User: The target is a GATA-type domain-containing protein from Physalacriaceae.

Target sequence: MTEYPSLFTDSEMQKWGLECGIGWEGLIRQICDELKGKDVAFTQIKEIFGKLRIYVGKADRETRRYLEDMEKKSGKVCEKCGRTGDLAVSNGWLFATCEECAKERGREFRWLEDVQKEQSR

Starting antibody Fv, with its heavy (HC) and light (LC) chains each numbered sequentially: VH: QVQLVQSGAEVKKPGSSVKVSCKASGYTFPYTMISWVRQAPGQGLEYLGYIIPLVGVVNYNDKFKGRVTITADKSTSTAYMELSSLRSEDTAVYYCARRDGSRSSMKEEVWGQGTMVTVSS VL: DVVMTQSPLSLPVTLGQPASISCRSSQSLLDSDGNTNLYWFQQRPGQSPRRLIYKVSNRDSGVPDRFSGSGSGTDFTLKISRVEAEDVGVYYCMQDFQVPLTFGQGTKLEIK

Co-folded model of the target and the binder:
């Protein structure tokens, strides 16, 4: 992310880079554009249970709220291709996927919502 | 530092049930997968099932035909595995294991110390 | 179920010498993302299992570089370049390509 030098000054962030699927690149660029010019630096950007998890150093309440909203939104964006998707479960892993990418994985999967409905009975 | 501490050894009669606890410390409990694996004396490892506490999703090995119930209590950071209708062949050490919720990093897998369950008349 | 078959089941090794353990799966463990879903575990005498290698060849944190994994498709190998006394134990391969997760029978490594 050389286009946003002030956001990517942290040494751990530089060492590890983006620890998530490329399909979220557009979402991450949107986040960077919103934070551009603010006194904020990322310390980690990664996927946890099919959603973005974004760690920052110091940030005001408004910025943290924005990041929480974008993390939530990431569960509706296919991590592989960036199209509209949802959370799916396969072998104890959660991932955000569109139907096409989920089928291409060659593994059995189920939509999280369907699993939760069955198991809440 | 992440640790999983399991409940103590149990001696049970055939036809009864056992509930083994697995208490997690040193990390955010709901954001992991907790798996259960057993090992009969002198034998290999056998998968029982898992839970993802964040979303309440469980999976069971069909071999146990509904005898296994896996639950979690987020307020105490504790997972439970209950095995009902015990038989002598259920005599084993029962382990819980925790996996990071991130597919990209897969950095940590931690095992509990094991709980010996002996089923005898 | 995916069957995991290890050989040998018993492996006596002279201290300081190499060791090699084979694991074969009953079907390919390669997924559409290019990941091969094969793992190696070590269980020292009286201890819980510990993951050594994930996705064929990646060492877990704290695993010495004398351990290496290789293979593809259905055939996999764990190698120890120079066996040390602390390496005594049972080694398992495991797959998480599909449920139920399954393990090999185990290979007991002993120092001769």
């Amino acid at each position: 992310m050389t286009e946003y030098p002030s956001l990517f000054t942290d040494s751990e962030m530089q060492k590890w880079g983006l620890e998530c699927g490329i399909g979220w690149e557009g979402l991450i660029r949107q986040i960077c554009d919103e934070l551009k010019g603010k006194d904020v630096a990322f310390t980690q950007i990664k996927e946890i249970f099919g959603k973005l998890r974004i760690y920052v150093g110091k940030a005001d309440r408004e910025t943290r709220r924005y990041l929480e909203d974008m993390e939530k939104k990431s569960g509706k964006v296919c991590e592989k291709c960036g199209r509209t998707g949802d959370l799916a479960v396969s072998n104890g892993w959660l991932f955000a996927t569109c139907e096409e990418c989920a089928k291409e994985r060659g593994r059995e999967f189920r939509w999280l919502e369907d699993v939760q409905k069955e198991q809440s009975r | 530092q992440v640790q999983l501490v399991q409940s103590g050894a149990e001696v049970k009669k055939p036809g009864s049930s056992v509930k083994v606890s697995c208490k997690a410390s040193g990390y955010t409990f709901p954001y992991t997968m907790i798996s259960w694996v057993r090992q009969a004396p002198g034998q290999g490892l056998e998968y029982l099932g898992y839970i993802i506490p964040l979303v309440g999703v469980v999976n069971y090995n069909d071999k146990f035909k509904g005898r296994v119930t896996i639950t979690a209590d987020k307020s105490t950071s504790t997972a439970y595995m209950e095995l009902s209708s015990l038989r002598s062949e259920d005599t084993a050490v029962y382990y819980c294991a925790r996996r990071d919720g991130s597919r990209s990093s897969m950095k940590e897998e931690v095992w509990g110390q094991g709980t010996m369950v002996t089923v005898s008349s | 179920d995916v069957v995991m078959t290890q050989s040998p089941l018993s492996l006596p090794v002279t201290l300081g010498q190499p060791a090699s353990i084979s694991c074969r799966s009953s079907q390919s463990l390669l997924d559409s993302d290019g990941n091969t879903n094969l793992y190696w575990f070590q269980q020292r005498p009286g201890q819980s299992p510990r993951r050594l290698i994930y996705k064929v060849s990646n060492r877990d944190s704290g695993v010495p570089d004398r351990f290496s994994g290789s293979g593809s498709g259905t055939d996999f190998t764990l190698k120890i370049s120079r066996v040390e006394a602390e390496d005594v134990g049972v080694y398992y391969c495991m797959q998480d390509f599909q449920v139920p997760l399954t393990f090999g029978q185990g290979t007991k490594l002993e120092i001769k």

Expert: All structures and binding effects discussed here are predicted by computation, not measured in a laboratory.

User: What does N to Q at LC position 37 do?

Expert: LC N37 hydrogen bonds to target R107. The substitution is predicted to be neutral, so the starting design remains the parent. Glutamine makes no steady target contact, which suggests that this bond is dispensable.

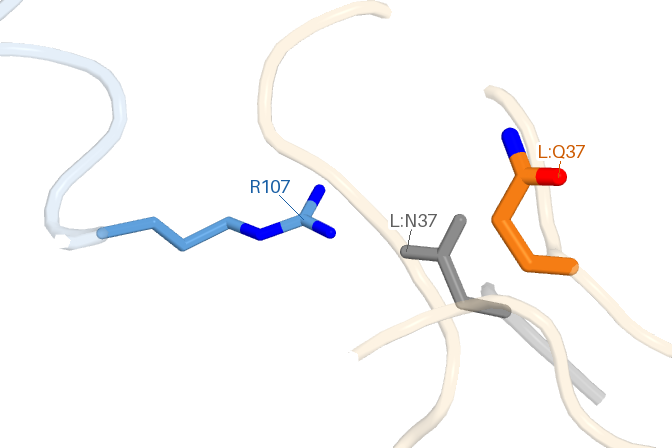
N to Q at LC position 37, with the old side chain in gray, the new one in orange and target R107 in blue. Here and below, any dashes link polar atoms that lie close in one sampled model; the discussion ignores those that don't recur across predictions.

User: What about Y to D at HC position 31?

Expert: The tyrosine only grazes target F49 and R53. This variant is superior by the score and becomes the parent. Aspartate rests against target I48 and forms a salt bridge with R53, both strand residues. Pairing opposite charges probably offers more than a loosely placed ring, although packing also shifts elsewhere.

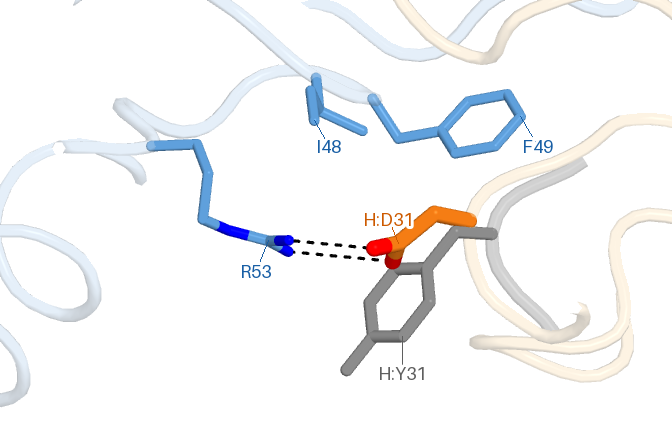
Y to D at HC position 31, with target I48, F49 and R53.

User: And P to T at HC position 30, together with T to S at HC position 32?

Expert: Both original residues sit at the fringe of target F49. The pair is predicted to be beneficial and is carried forward. The new residues remain peripheral, but HC L54 now meets target F49, HC I52 packs against target G92, and HC R99 bonds to the G92 backbone. Some packing is lost, including HC M106 against target W93. The benefit may come from the loops settling differently, and neither substitution can be credited alone.

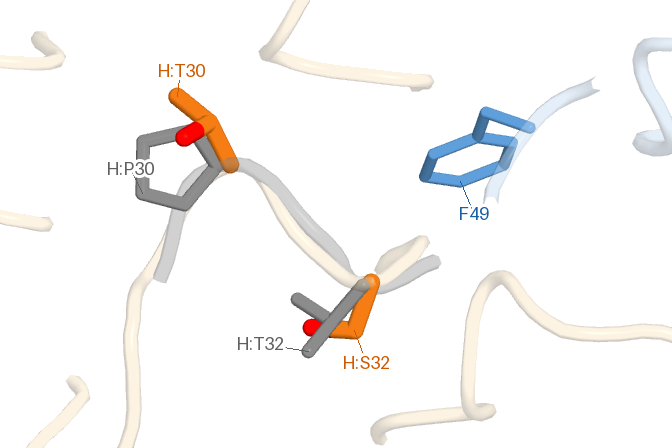
P to T at HC position 30 and T to S at HC position 32, with target F49.

User: How does G to D at HC position 56 fare?

Expert: The glycine lies just within reach of target Q119. The change is predicted to be harmless, with no advantage, and the parent stays. Aspartate has the same faint contact, apparently finding no partner for its charge.

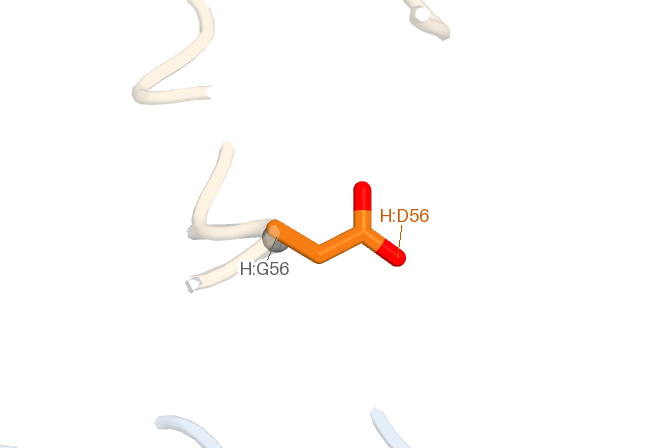
G to D at HC position 56, with no target residue near enough to show.

User: What happens with S to E at LC position 32?

Expert: The serine leans against target R105. A neutral effect is predicted, so serine is retained. Glutamate keeps the packing and adds a salt bridge to R105, while HC M106 regains target W93. The cost of desolvating and ordering a flexible charged side chain may cancel the attraction.

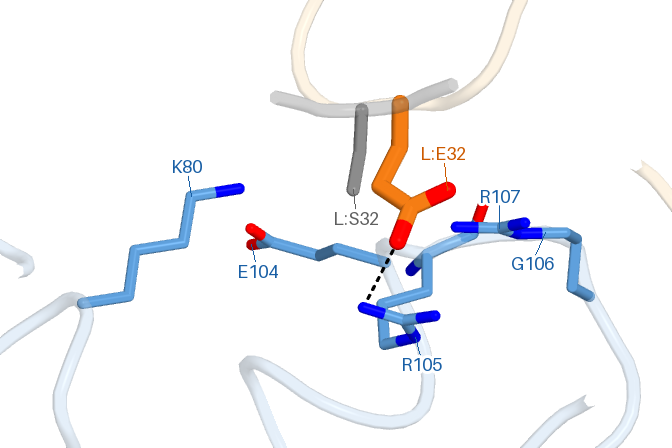
S to E at LC position 32, with target K80, R105 and R107 among its neighbors.

User: What about V to H at HC position 57?

Expert: The valine packs against V115 in a target helix. Replacing it with histidine is expected to hurt, and the parent is unchanged. Histidine contacts target V89 instead. The backbone bonds from HC V55 to target Q116 and from HC V58 to target Q119 disappear, though HC G56 gains one to Q119. The larger, more polar ring probably displaces this stretch along the helix.

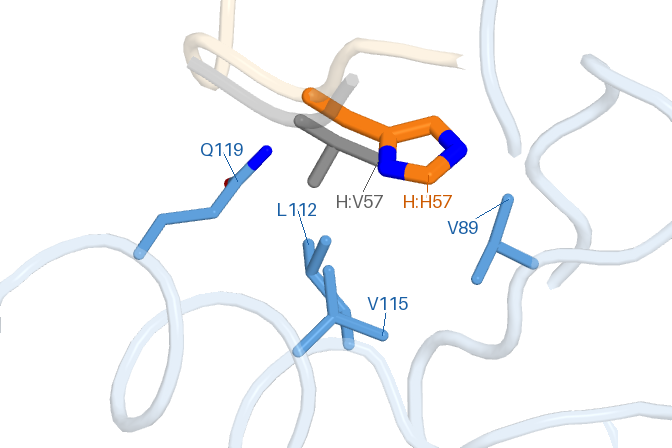
V to H at HC position 57, with target V89, L112, V115 and Q119.

User: Suppose R to L at HC position 99 comes with F to H at LC position 97?

Expert: HC R99 hydrogen bonds to the backbone of target N91 and G92 and lies against W93. LC F97 packs against target R107 and bonds through its backbone to N91. The variant is far inferior by the score and is set aside. Leucine loses both bonds and hardly reaches W93, while histidine keeps the N91 bond but loses the R107 packing. Either loss could matter, and this variant cannot separate them.

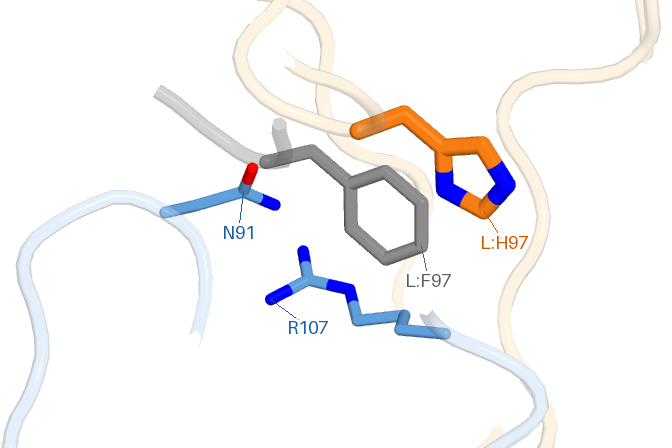
F to H at LC position 97, with target N91 and R107.

User: And S to R at HC position 32 with R to Q at HC position 99?

Expert: The serine skims target F49, while the arginine engages target N91, G92 and W93. This combination is predicted to be strongly deleterious, so the parent stands. HC R32 remains marginal and HC Q99 has no stable target contact, though HC M33 gains packing against target F49 and W93. Both variants lacking HC R99 fare badly, which points to a need for its long, hydrogen-bonding side chain, but each carries a second substitution.

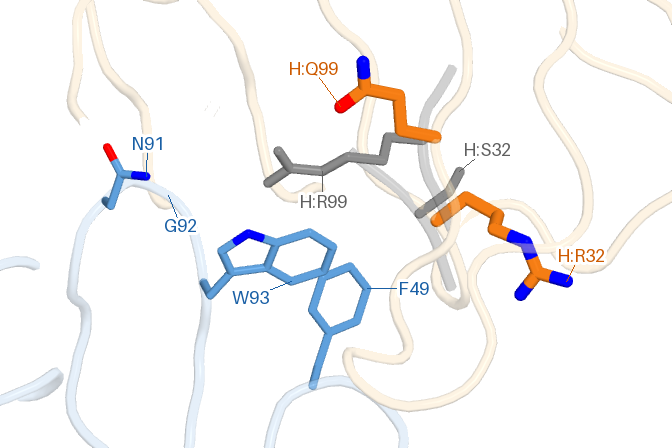
S to R at HC position 32 and R to Q at HC position 99, with target F49, N91, G92 and W93.

User: What does L to F at LC position 101 do?

Expert: The leucine makes only glancing contact with target N91. Phenylalanine is expected to help, and this variant becomes the parent. Its ring packs against N91, plausibly filling space beside that target loop. Elsewhere, HC V57 adds contact with target V89, and LC V99 gives up its backbone bond to N91.

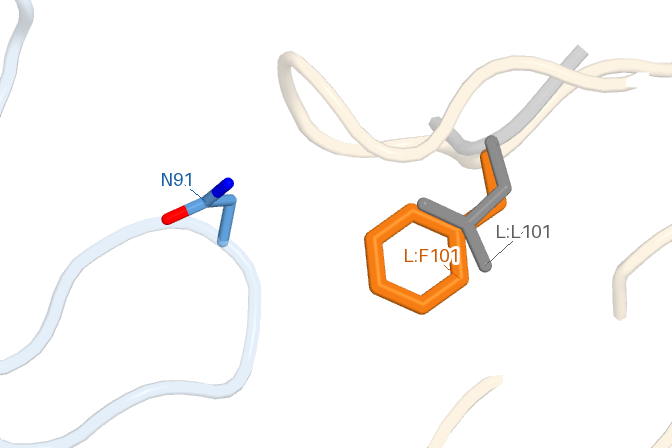
L to F at LC position 101, with target N91.

User: How about S to Y at HC position 102?

Expert: The serine hydrogen bonds to the backbone of target E47 and nestles against I48. Tyrosine is predicted to be harmful and is not kept. It trades those contacts for a bond to target E19 and packing against E19 and K46, and LC F97 loses its bond to target N91. A short side chain seems better suited to placing a hydroxyl beside the target strand.

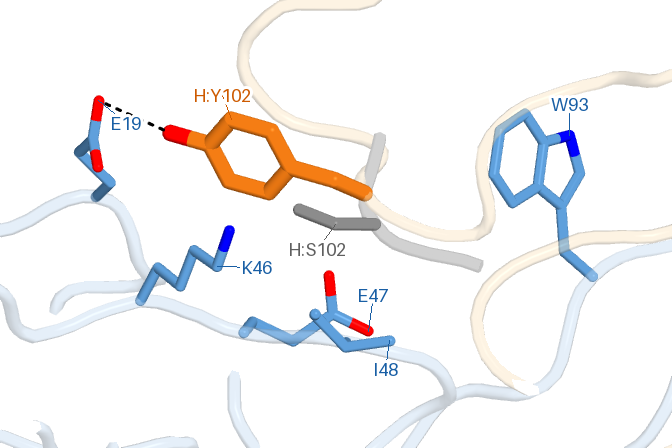
S to Y at HC position 102, with target E19, K46, E47, I48 and W93.

User: And V to T at HC position 58?

Expert: The valine bonds through its backbone to target Q119. The variant is about level by the score, leaving the parent in place. Threonine preserves that bond and adds another through its side chain, which may merely replace a bond to water.

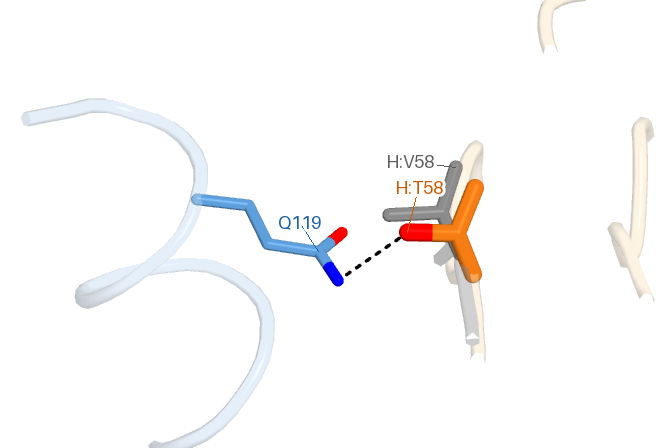
V to T at HC position 58, with target Q119.

User: What about S to L at HC position 102?

Expert: The parent's serine contacts the target E47 backbone and I48. Leucine is expected to hurt greatly, so serine stays. The new side chain lies against target K46 and makes neither original contact. As with tyrosine, extra bulk and the lost bond to the strand are likely causes, and leucine has no polar group to bond elsewhere.

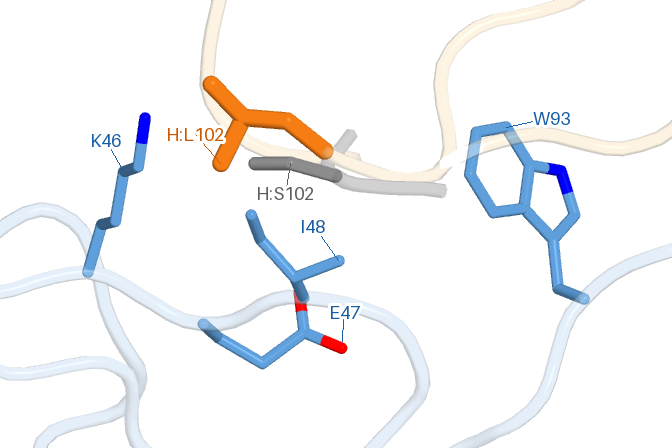
S to L at HC position 102, with target K46, E47, I48 and W93.

User: How does G to H at HC position 101 fare?

Expert: The glycine shares a backbone-to-backbone hydrogen bond with target F49. The substitution is predicted to be very harmful and is dropped. Histidine packs against F49, but the bond is gone, as are the bonds from HC R99 to target N91 and G92. A bulky side chain probably prevents the backbones from approaching closely.

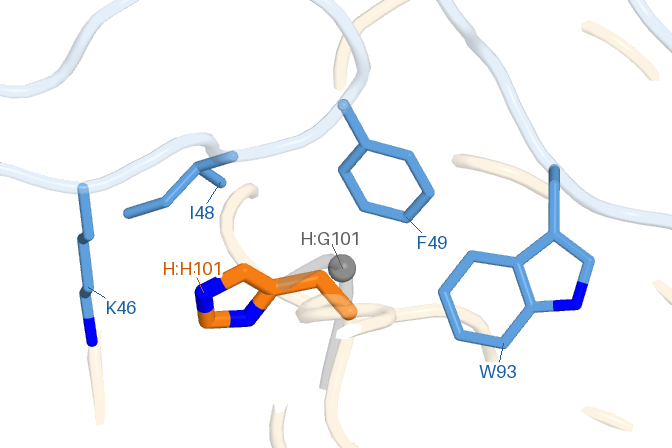
G to H at HC position 101, with target K46, I48, F49 and W93.

User: And G to A at HC position 101 with D to N at LC position 96?

Expert: Both original residues bond through their backbones, HC G101 to target F49 and LC D96 to target N91. By the score, this variant is inferior, and the parent is retained. Both bonds survive and alanine adds packing against F49, but HC S102 loses its packing against target I48. Even a methyl group may crowd this spot, though removing the LC charge could also be responsible.

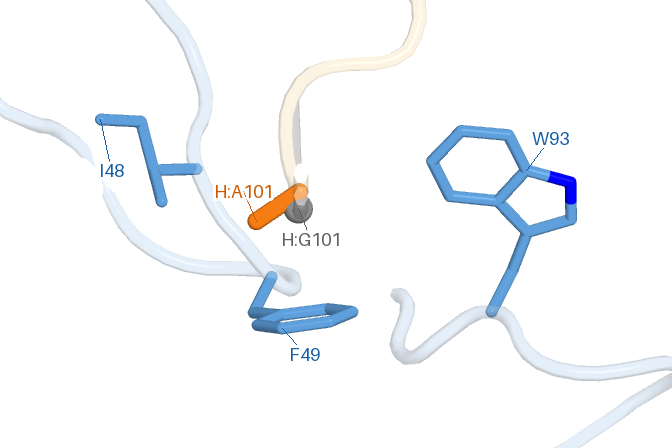
G to A at HC position 101, with target I48, F49 and W93.

User: Which design ranks highest overall?

Expert: It combines P to T at HC position 30, Y to D at HC position 31, T to S at HC position 32 and L to F at LC position 101. It is far superior to the start by the score, and its interface is predicted with confidence.

Its sequence is: VH: QVQLVQSGAEVKKPGSSVKVSCKASGYTFTDSMISWVRQAPGQGLEYLGYIIPLVGVVNYNDKFKGRVTITADKSTSTAYMELSSLRSEDTAVYYCARRDGSRSSMKEEVWGQGTMVTVSS VL: DVVMTQSPLSLPVTLGQPASISCRSSQSLLDSDGNTNLYWFQQRPGQSPRRLIYKVSNRDSGVPDRFSGSGSGTDFTLKISRVEAEDVGVYYCMQDFQVPFTFGQGTKLEIK

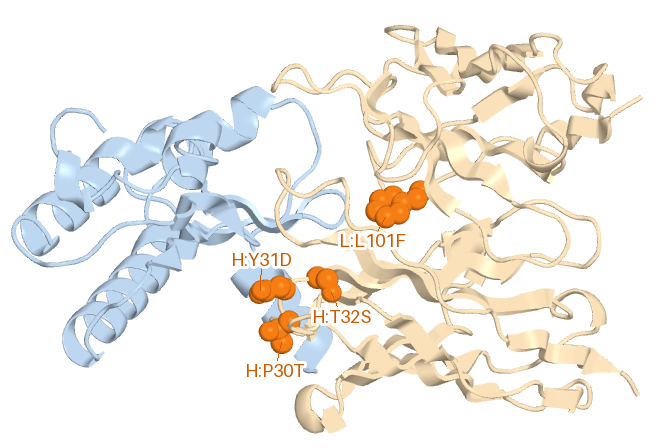
The whole complex, with the target in pale blue, the binder in pale orange and side chains that differ from the start as orange spheres.

User: What does this target want from a binder?

Expert: The predictions favor a close fit along target E47 to F49, with glycine at HC position 101 and a small hydrogen-bonding serine at HC position 102. Complementary charges accompany that fit: HC D31 pairs with target R53, and HC R103 with target E47 and E79. HC T30 and HC S32 are favored as a pair.

Around target N91 to W93, the favored design uses HC R99 and HC Y50 to bond to the backbone, and the aromatic LC F101 to pack against N91. LC F97 and LC D31 engage target R107, while the compact, nonpolar HC V55 and HC V57 meet target L112 and V115. Of these residues, HC Y50, HC V55, HC R103 and LC D31 are supported by modelled contacts alone.

The predictions argue against bulk at HC positions 101 and 102, histidine at HC position 57 and, less directly, replacing HC R99. Extra polar contacts at LC position 32 or HC position 58 bring no expected gain.